The target was a bacterial toxin of the BrnT family.

Target sequence: MLIRFEWDEAKSQSNQRKHGVSFEEACQVFRDPLHVSVQDRIEGSEQRWQTLGLVQDRPLLLVAHTLRDQEGTEIVRIISARKATPIERRRYEQENG

Starting binder sequence: SEEANRYLEELLAEIEKLESIPDEEFKERARMIKGTGEAMKAAGKSYIEIMTQLKFFLTVLFGRFPQYRQYQPKPKELLKEIYRAAKAAQ

All structures and binding effects here are model predictions, and experiments might show something different.

The first mutant combined T59S, G63S and Y83W, and was predicted to destabilize the complex severely. In the incumbent, the starting design, binder T59 lay against target W49, G63 grazed target Q39 and W49, and Y83 rested on target L34. The mutant could not be placed reliably, so its contacts offered no explanation.

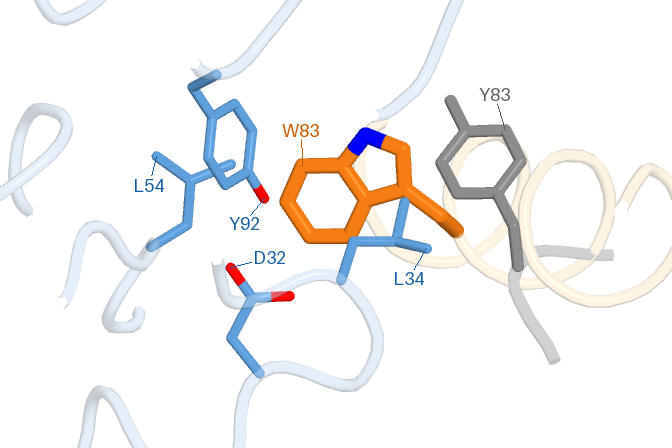
Y83W near target D32, L34, L54 and Y92, with the old side chain in gray, the new one in orange and target residues in blue. These views use one predicted model apiece and draw its polar contacts as dashes; the discussion ignores those that don't recur across predictions.

I33V, T52V, F56Y and V60I together were predicted to destabilize the complex. The shorter binder V33 hardly reached target M1, and binder T36 stopped packing against that residue. Binder V52 and Y56 kept their predecessors' partners, while I60 added target E74 to its contact with L67. A looser hold on target M1 may have outweighed the added packing.

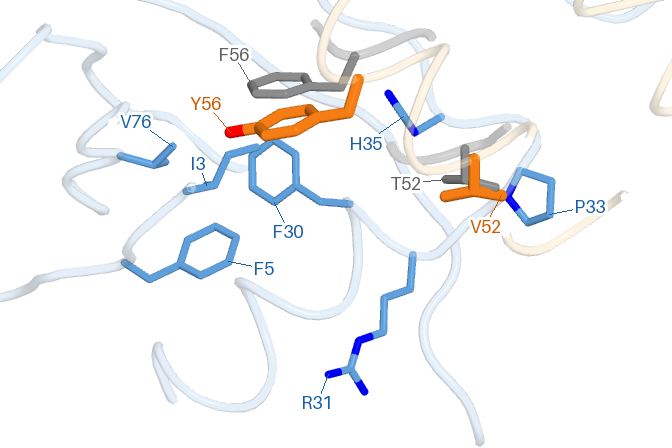
F56Y and T52V beside target I3, F30, R31 and P33.

A large predicted destabilization followed from I48Y, Q53E, F57Y and R64Y, all in binder helix 3. The original side chains had covered target P33, I3 and M1, and binder R64 had formed a salt bridge with target E74. No dependable pose emerged. Tyrosine cannot supply that positive charge, though any of the edits could have contributed.

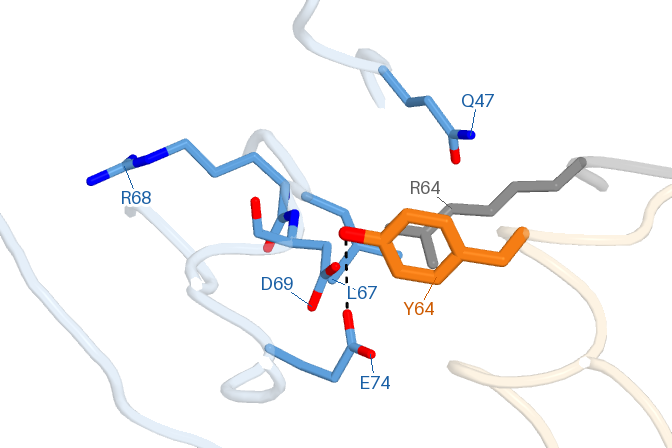
R64Y near target L67, D69 and E74.

The mutant carrying R29N, I33K and R64K was also predicted to destabilize the complex greatly. Binder R29 and R64 had paired with target D69 and E74, and I33 had lain on target M1. The new binding mode was uncertain, but removing one charge and putting another at a hydrophobic contact were plausible costs.

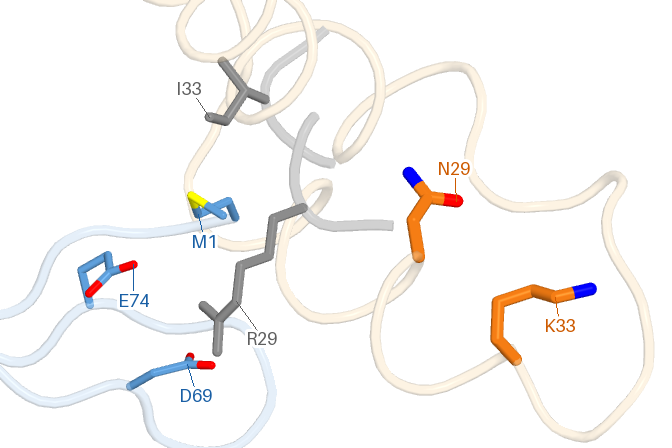
I33K and R29N near target M1, D69 and E74, with the mutant laid onto the earlier design's pose.

With M32R, T52V, L79I and Y83L, the prediction was a less stable complex. Binder R32 kept the contact with target G72 but left M1, and V52 kept target P33 but left R31. In helix 4, binder I79 and L83 both packed against target P33, yet binder K55 lost its hydrogen bond to that residue's backbone. The extra hydrophobic contact apparently did not cover the losses.

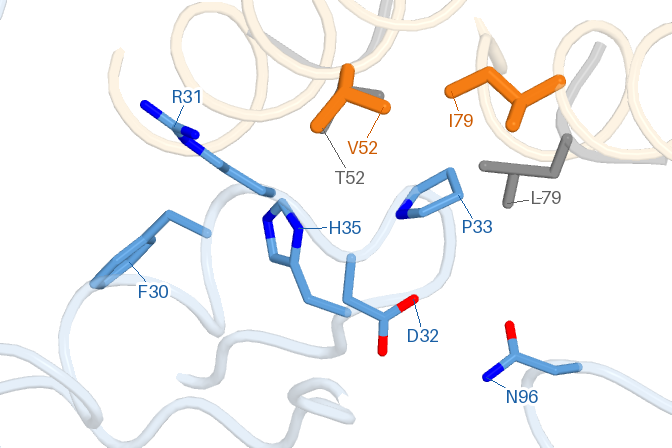
T52V and L79I around target R31, D32 and P33.

F57N, T59Y and R64Y were predicted to destabilize the complex sharply. Binder F57 had spread across target M1, I3 and E74, a surface that a small polar asparagine would probably cover poorly. The other edits put bulk where binder T59 met target W49 and removed the charge facing target E74. No trustworthy pose was available to separate these effects.

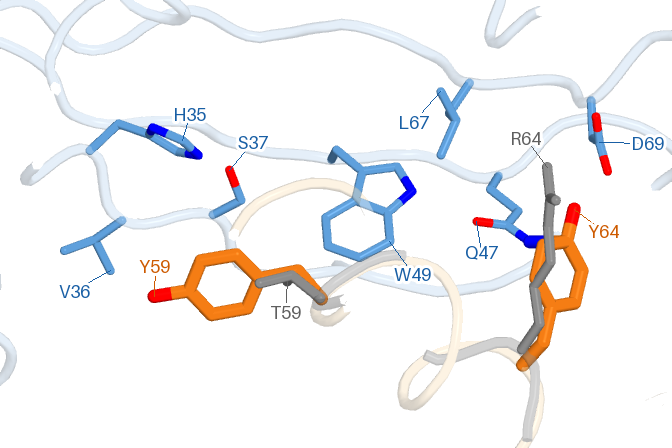
R64Y and T59Y near target S37, W49, L67 and D69.

Next came F56S, F57V, T59Q and Y83I, predicted to destabilize the complex heavily. Binder S56 traded packing on target I3 and F30 for a hydrogen bond to target H35. Binder V57 no longer reached target E74, Q59 only brushed target W49 and its neighbors, and I83 touched target P33 as well as L34. Binder K55 and K80 also gained hydrogen bonds, which suggested that polar contacts were a poor substitute for aromatic packing.

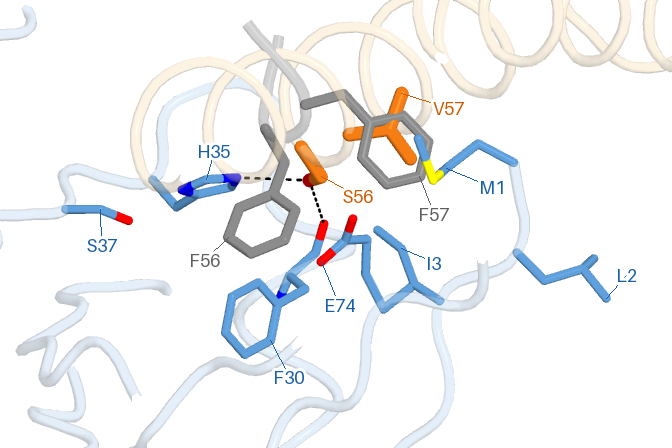
F56S and F57V beside target M1, I3, F30, H35 and E74.

Combining R29K, F56A and R64G was predicted to destabilize the complex. Binder K29 preserved the salt bridge to target D69, but A56 lost target F30 and scarcely met I3, and G64 gave up the bridge to target E74. The two truncations were the likelier causes, although the binder still docked without those side chains.

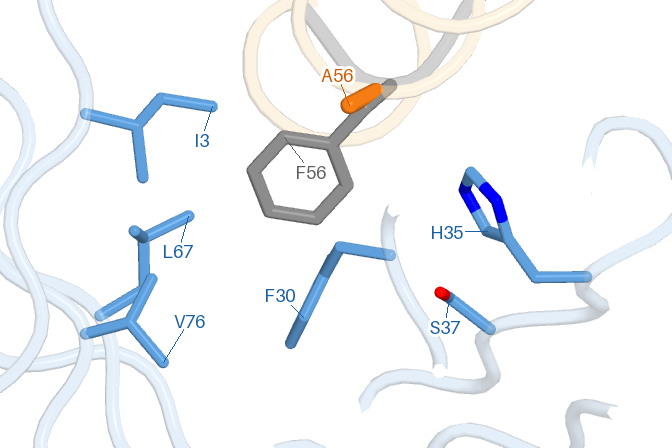
F56A among target I3, F30, H35 and L67.

M32E, I48V, R64L and L79A produced a large predicted destabilization. The binder shifted, with E32 only skimming target M1, V48 leaving target P33, and A79 grazing target L34 instead of P33. Binder L64 lay against target L67 and E74 in place of the salt bridge. Contacts formed elsewhere, but binder T36 lost its hydrogen bond to the target M1 backbone and Q53 came off target I3.

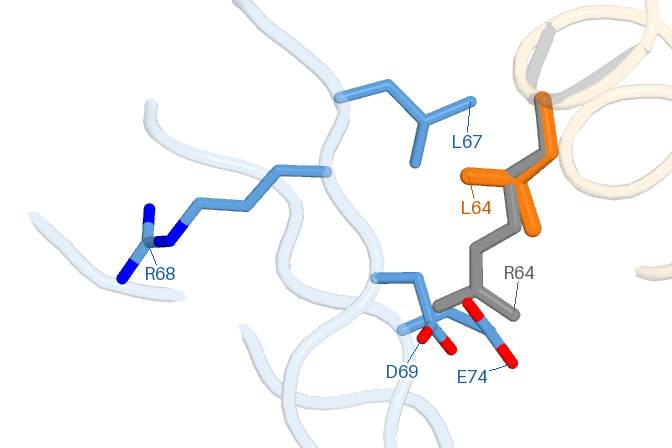
R64L near target L67, D69 and E74, with the old binder laid onto the new pose.

The mutant with E2P, L12Y, R29K and Q53R was predicted to stabilize the complex. Binder K29 retained the salt bridge to target D69, and R53 lay on target I3 as glutamine had. The helix 1 positions, 2 and 12, had no lasting target contact before or after, and binder I33 loosened from target M1. These contacts did not explain the gain. All four edits were carried forward in the new incumbent.

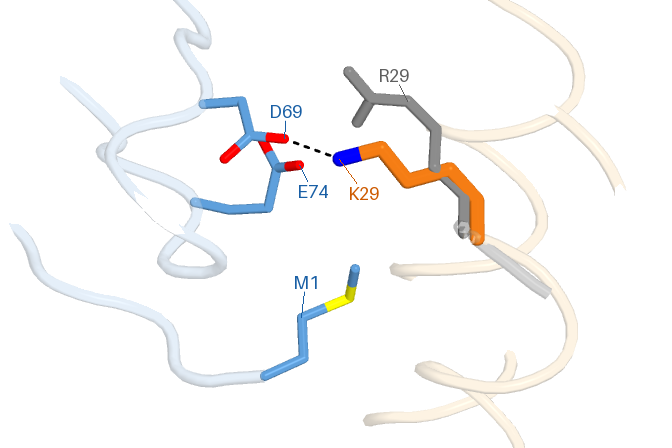
R29K near target M1, D69 and E74.

S20K, K27A and K45V were predicted to leave the stability of the complex about unchanged. These binder positions, in helix 1, helix 2 and a loop, made no persistent contact with the target in either form, which probably explained their tolerance. The edits were not kept.

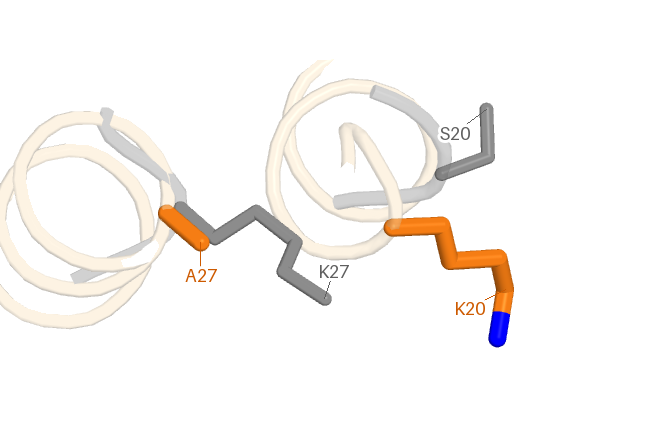
S20K and K27A, with no target residue close enough to be drawn.

For K29R, K55E and K76R, the predicted destabilization was large. Binder R29 still paired with target D69, and R76 gained a salt bridge to target E95. Binder K55, however, had hydrogen-bonded to the backbone of target P33 and H35, and E55 made no stable contact. This was the likeliest cause, since lysine can donate hydrogen bonds to backbone carbonyls and glutamate normally cannot.

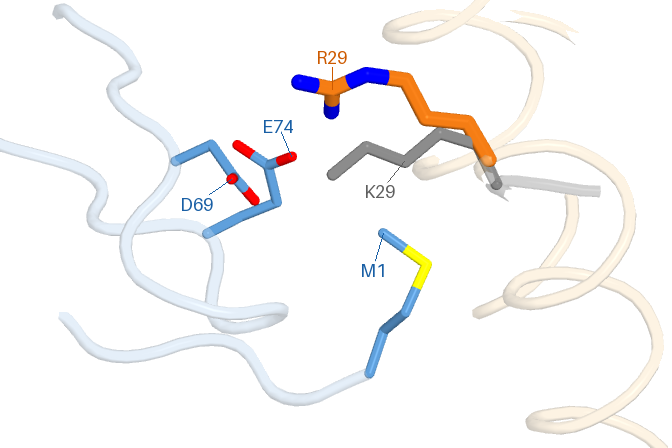
K29R near target M1, D69 and E74.

Introducing I33S, F56S and R64K was predicted to destabilize the complex severely. In the incumbent, binder I33 only grazed target M1, whereas F56 sat among target I3, F30 and L67 and R64 paired with target E74. The mutant had no convincing pose. Lysine kept the charge at position 64, but serine at 56 offered little to a hydrophobic patch.

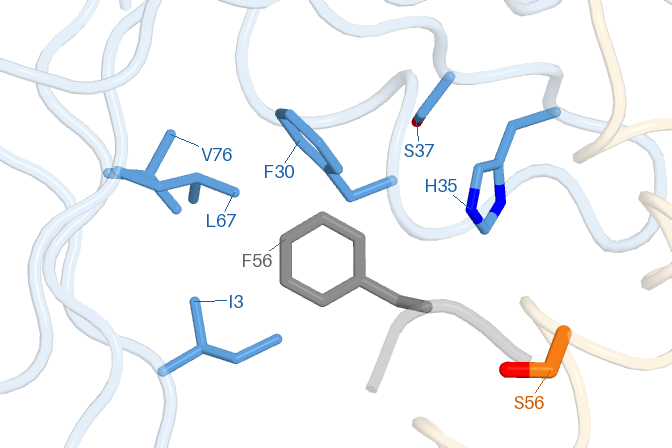
F56S among target I3, F30 and L67, with the mutant laid onto the earlier design's pose.

T52V, L79Y, K80E and Y83H were predicted to make the complex much less stable, and left its geometry unresolved. Binder T52 had lain against target R31 and P33, while the three helix 4 residues had little or no steady contact. Valine at 52 had allowed docking in earlier mutants, so the helix 4 edits may have mattered more than their old contacts implied.

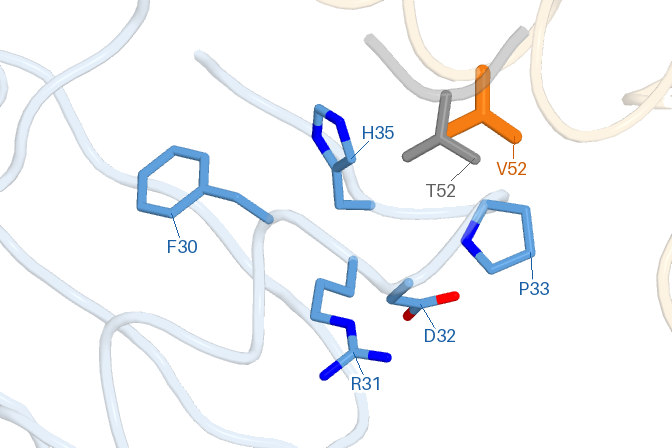
T52V beside target F30, R31 and P33.

A strong destabilization was predicted for K29M, T36L and R64E. Binder K29 and R64 had formed the salt bridges to target D69 and E74, and T36 had hydrogen-bonded to the target M1 backbone. None of the new side chains could reproduce those interactions, and binder E64 might have repelled the acidic patch, though no reliable pose confirmed this.

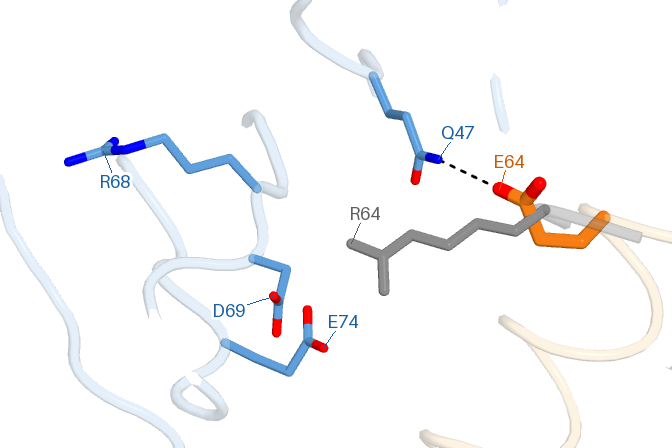
R64E near target R68, D69 and E74.

K29R, K55R, F56A and F57A were predicted to destabilize the complex greatly, with no clear docking position. Both lysine replacements preserved the charge. The alanines, however, removed the binder rings that had covered target M1, L2, I3, F30, L67 and E74, probably the more serious change.

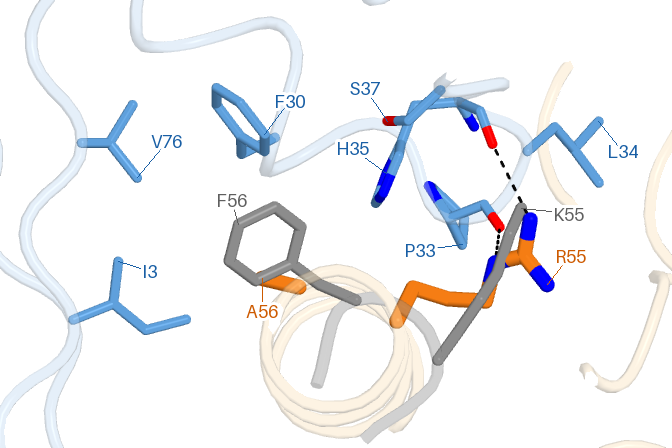
K55R and F56A near target I3, F30, P33 and H35.

The set K29M, R64L, K76R and K80Y brought a large predicted destabilization. Binder K76 and K80 had no regular partners in the incumbent, but K29 and R64 had paired with target D69 and E74. Making both hydrophobic could explain why no credible pose was found.

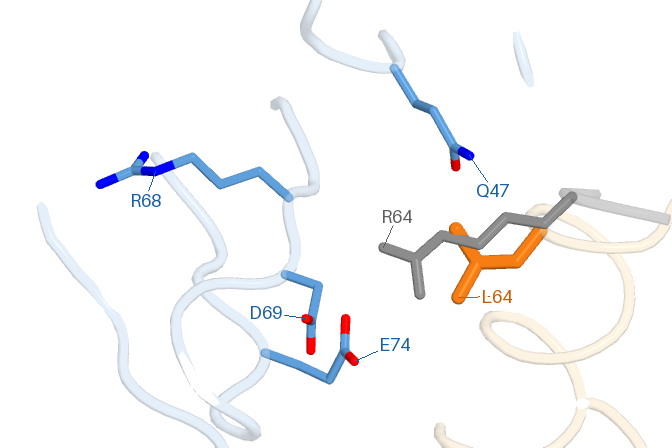
R64L near target Q47, D69 and E74.

With M32R, K55V, F57M and R64E, the complex was predicted to be strongly destabilized. Binder M32 and F57 had both touched target M1, K55 had bonded to the backbone of the target P33–H35 loop, and R64 had paired with target E74. The pose was too uncertain to assign a cause, but valine could not donate lysine's hydrogen bonds and glutamate reversed arginine's charge.

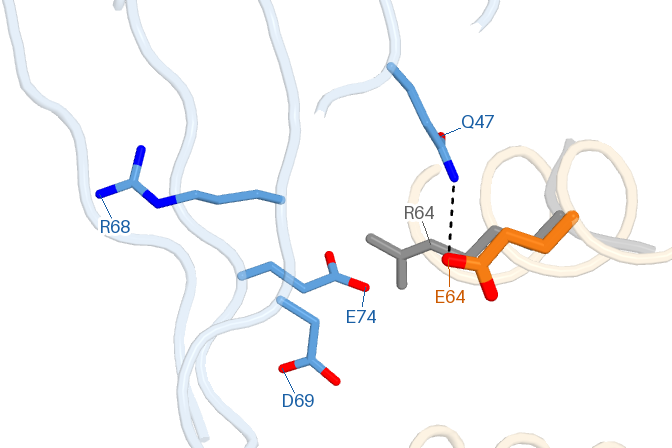
R64E beside target Q47, D69 and E74.

A13G, M32R and P75F were predicted to stabilize the complex greatly. Binder R32 lay against target M1 as methionine had, and positions 13 and 75 had no steady target contact before or after. The gains came elsewhere: binder M51 packed against target P33, F56 reached target V76, and K76 formed a salt bridge with target E95. Replacing proline may have adjusted helix 4, but no edit was tested alone, and M32R had also appeared in two destabilizing mutants. This mutant became the incumbent.

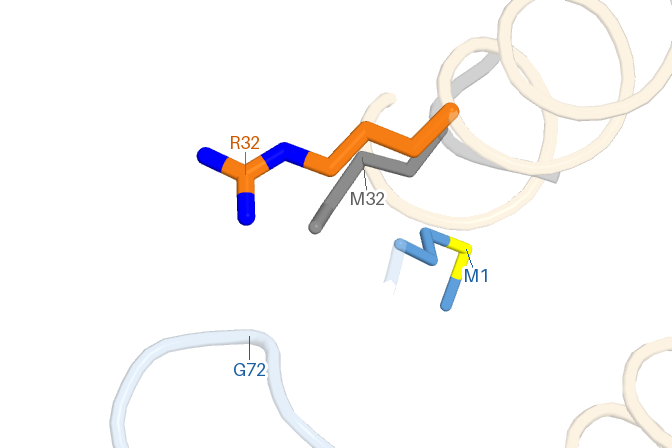
M32R beside target M1 and G72.

That incumbent was the best design overall, with a confidently modelled interface and a predicted complex far more stable than the starting one. It carried E2P, L12Y, A13G, R29K, M32R, Q53R and P75F.

Final binder sequence: SPEANRYLEELYGEIEKLESIPDEEFKEKARRIKGTGEAMKAAGKSYIEIMTRLKFFLTVLFGRFPQYRQYQPKFKELLKEIYRAAKAAQ

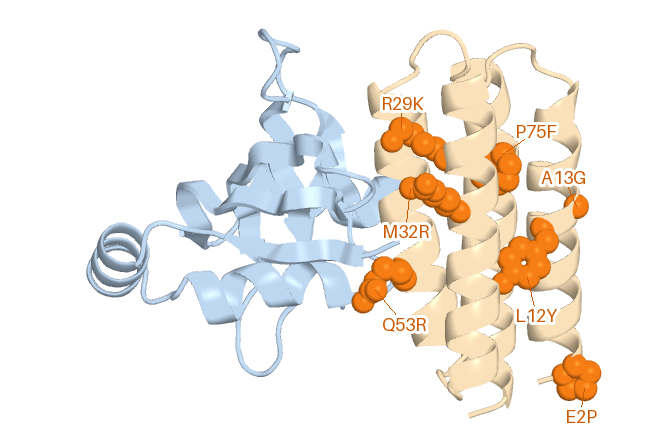
The whole final complex, with the target in pale blue, the binder in pale orange and side chains that differ from the start as orange spheres.

The predictions favored a binder with a hydrophobic center on helix 3. Phenylalanines at binder 56 and 57 covered target M1, L2, I3, F30, L67 and V76, and T59 met target W49. Binder I48, M51, T52 and Y83 gathered around target P33, while R32 and I33 lay against target M1.

Around that center, the favored side chains were positive charges and hydrogen-bond donors: lysine or arginine at binder 29 for target D69, arginine at 64 for target E74, lysine at 55 for the target P33–H35 backbone, and threonine at 36 for the target M1 backbone. In the final model, helix 4 also joined binder K76 and K80 to target E95, and binder R69 to target Q39.

Because edits always came in groups, these preferences remained inferences. The predictions argued against shrinking the phenylalanines or making them polar, replacing binder K55, T59 or R64, and removing the charge at position 29. New contacts elsewhere did not rescue such mutants, and both predicted gains left these features intact.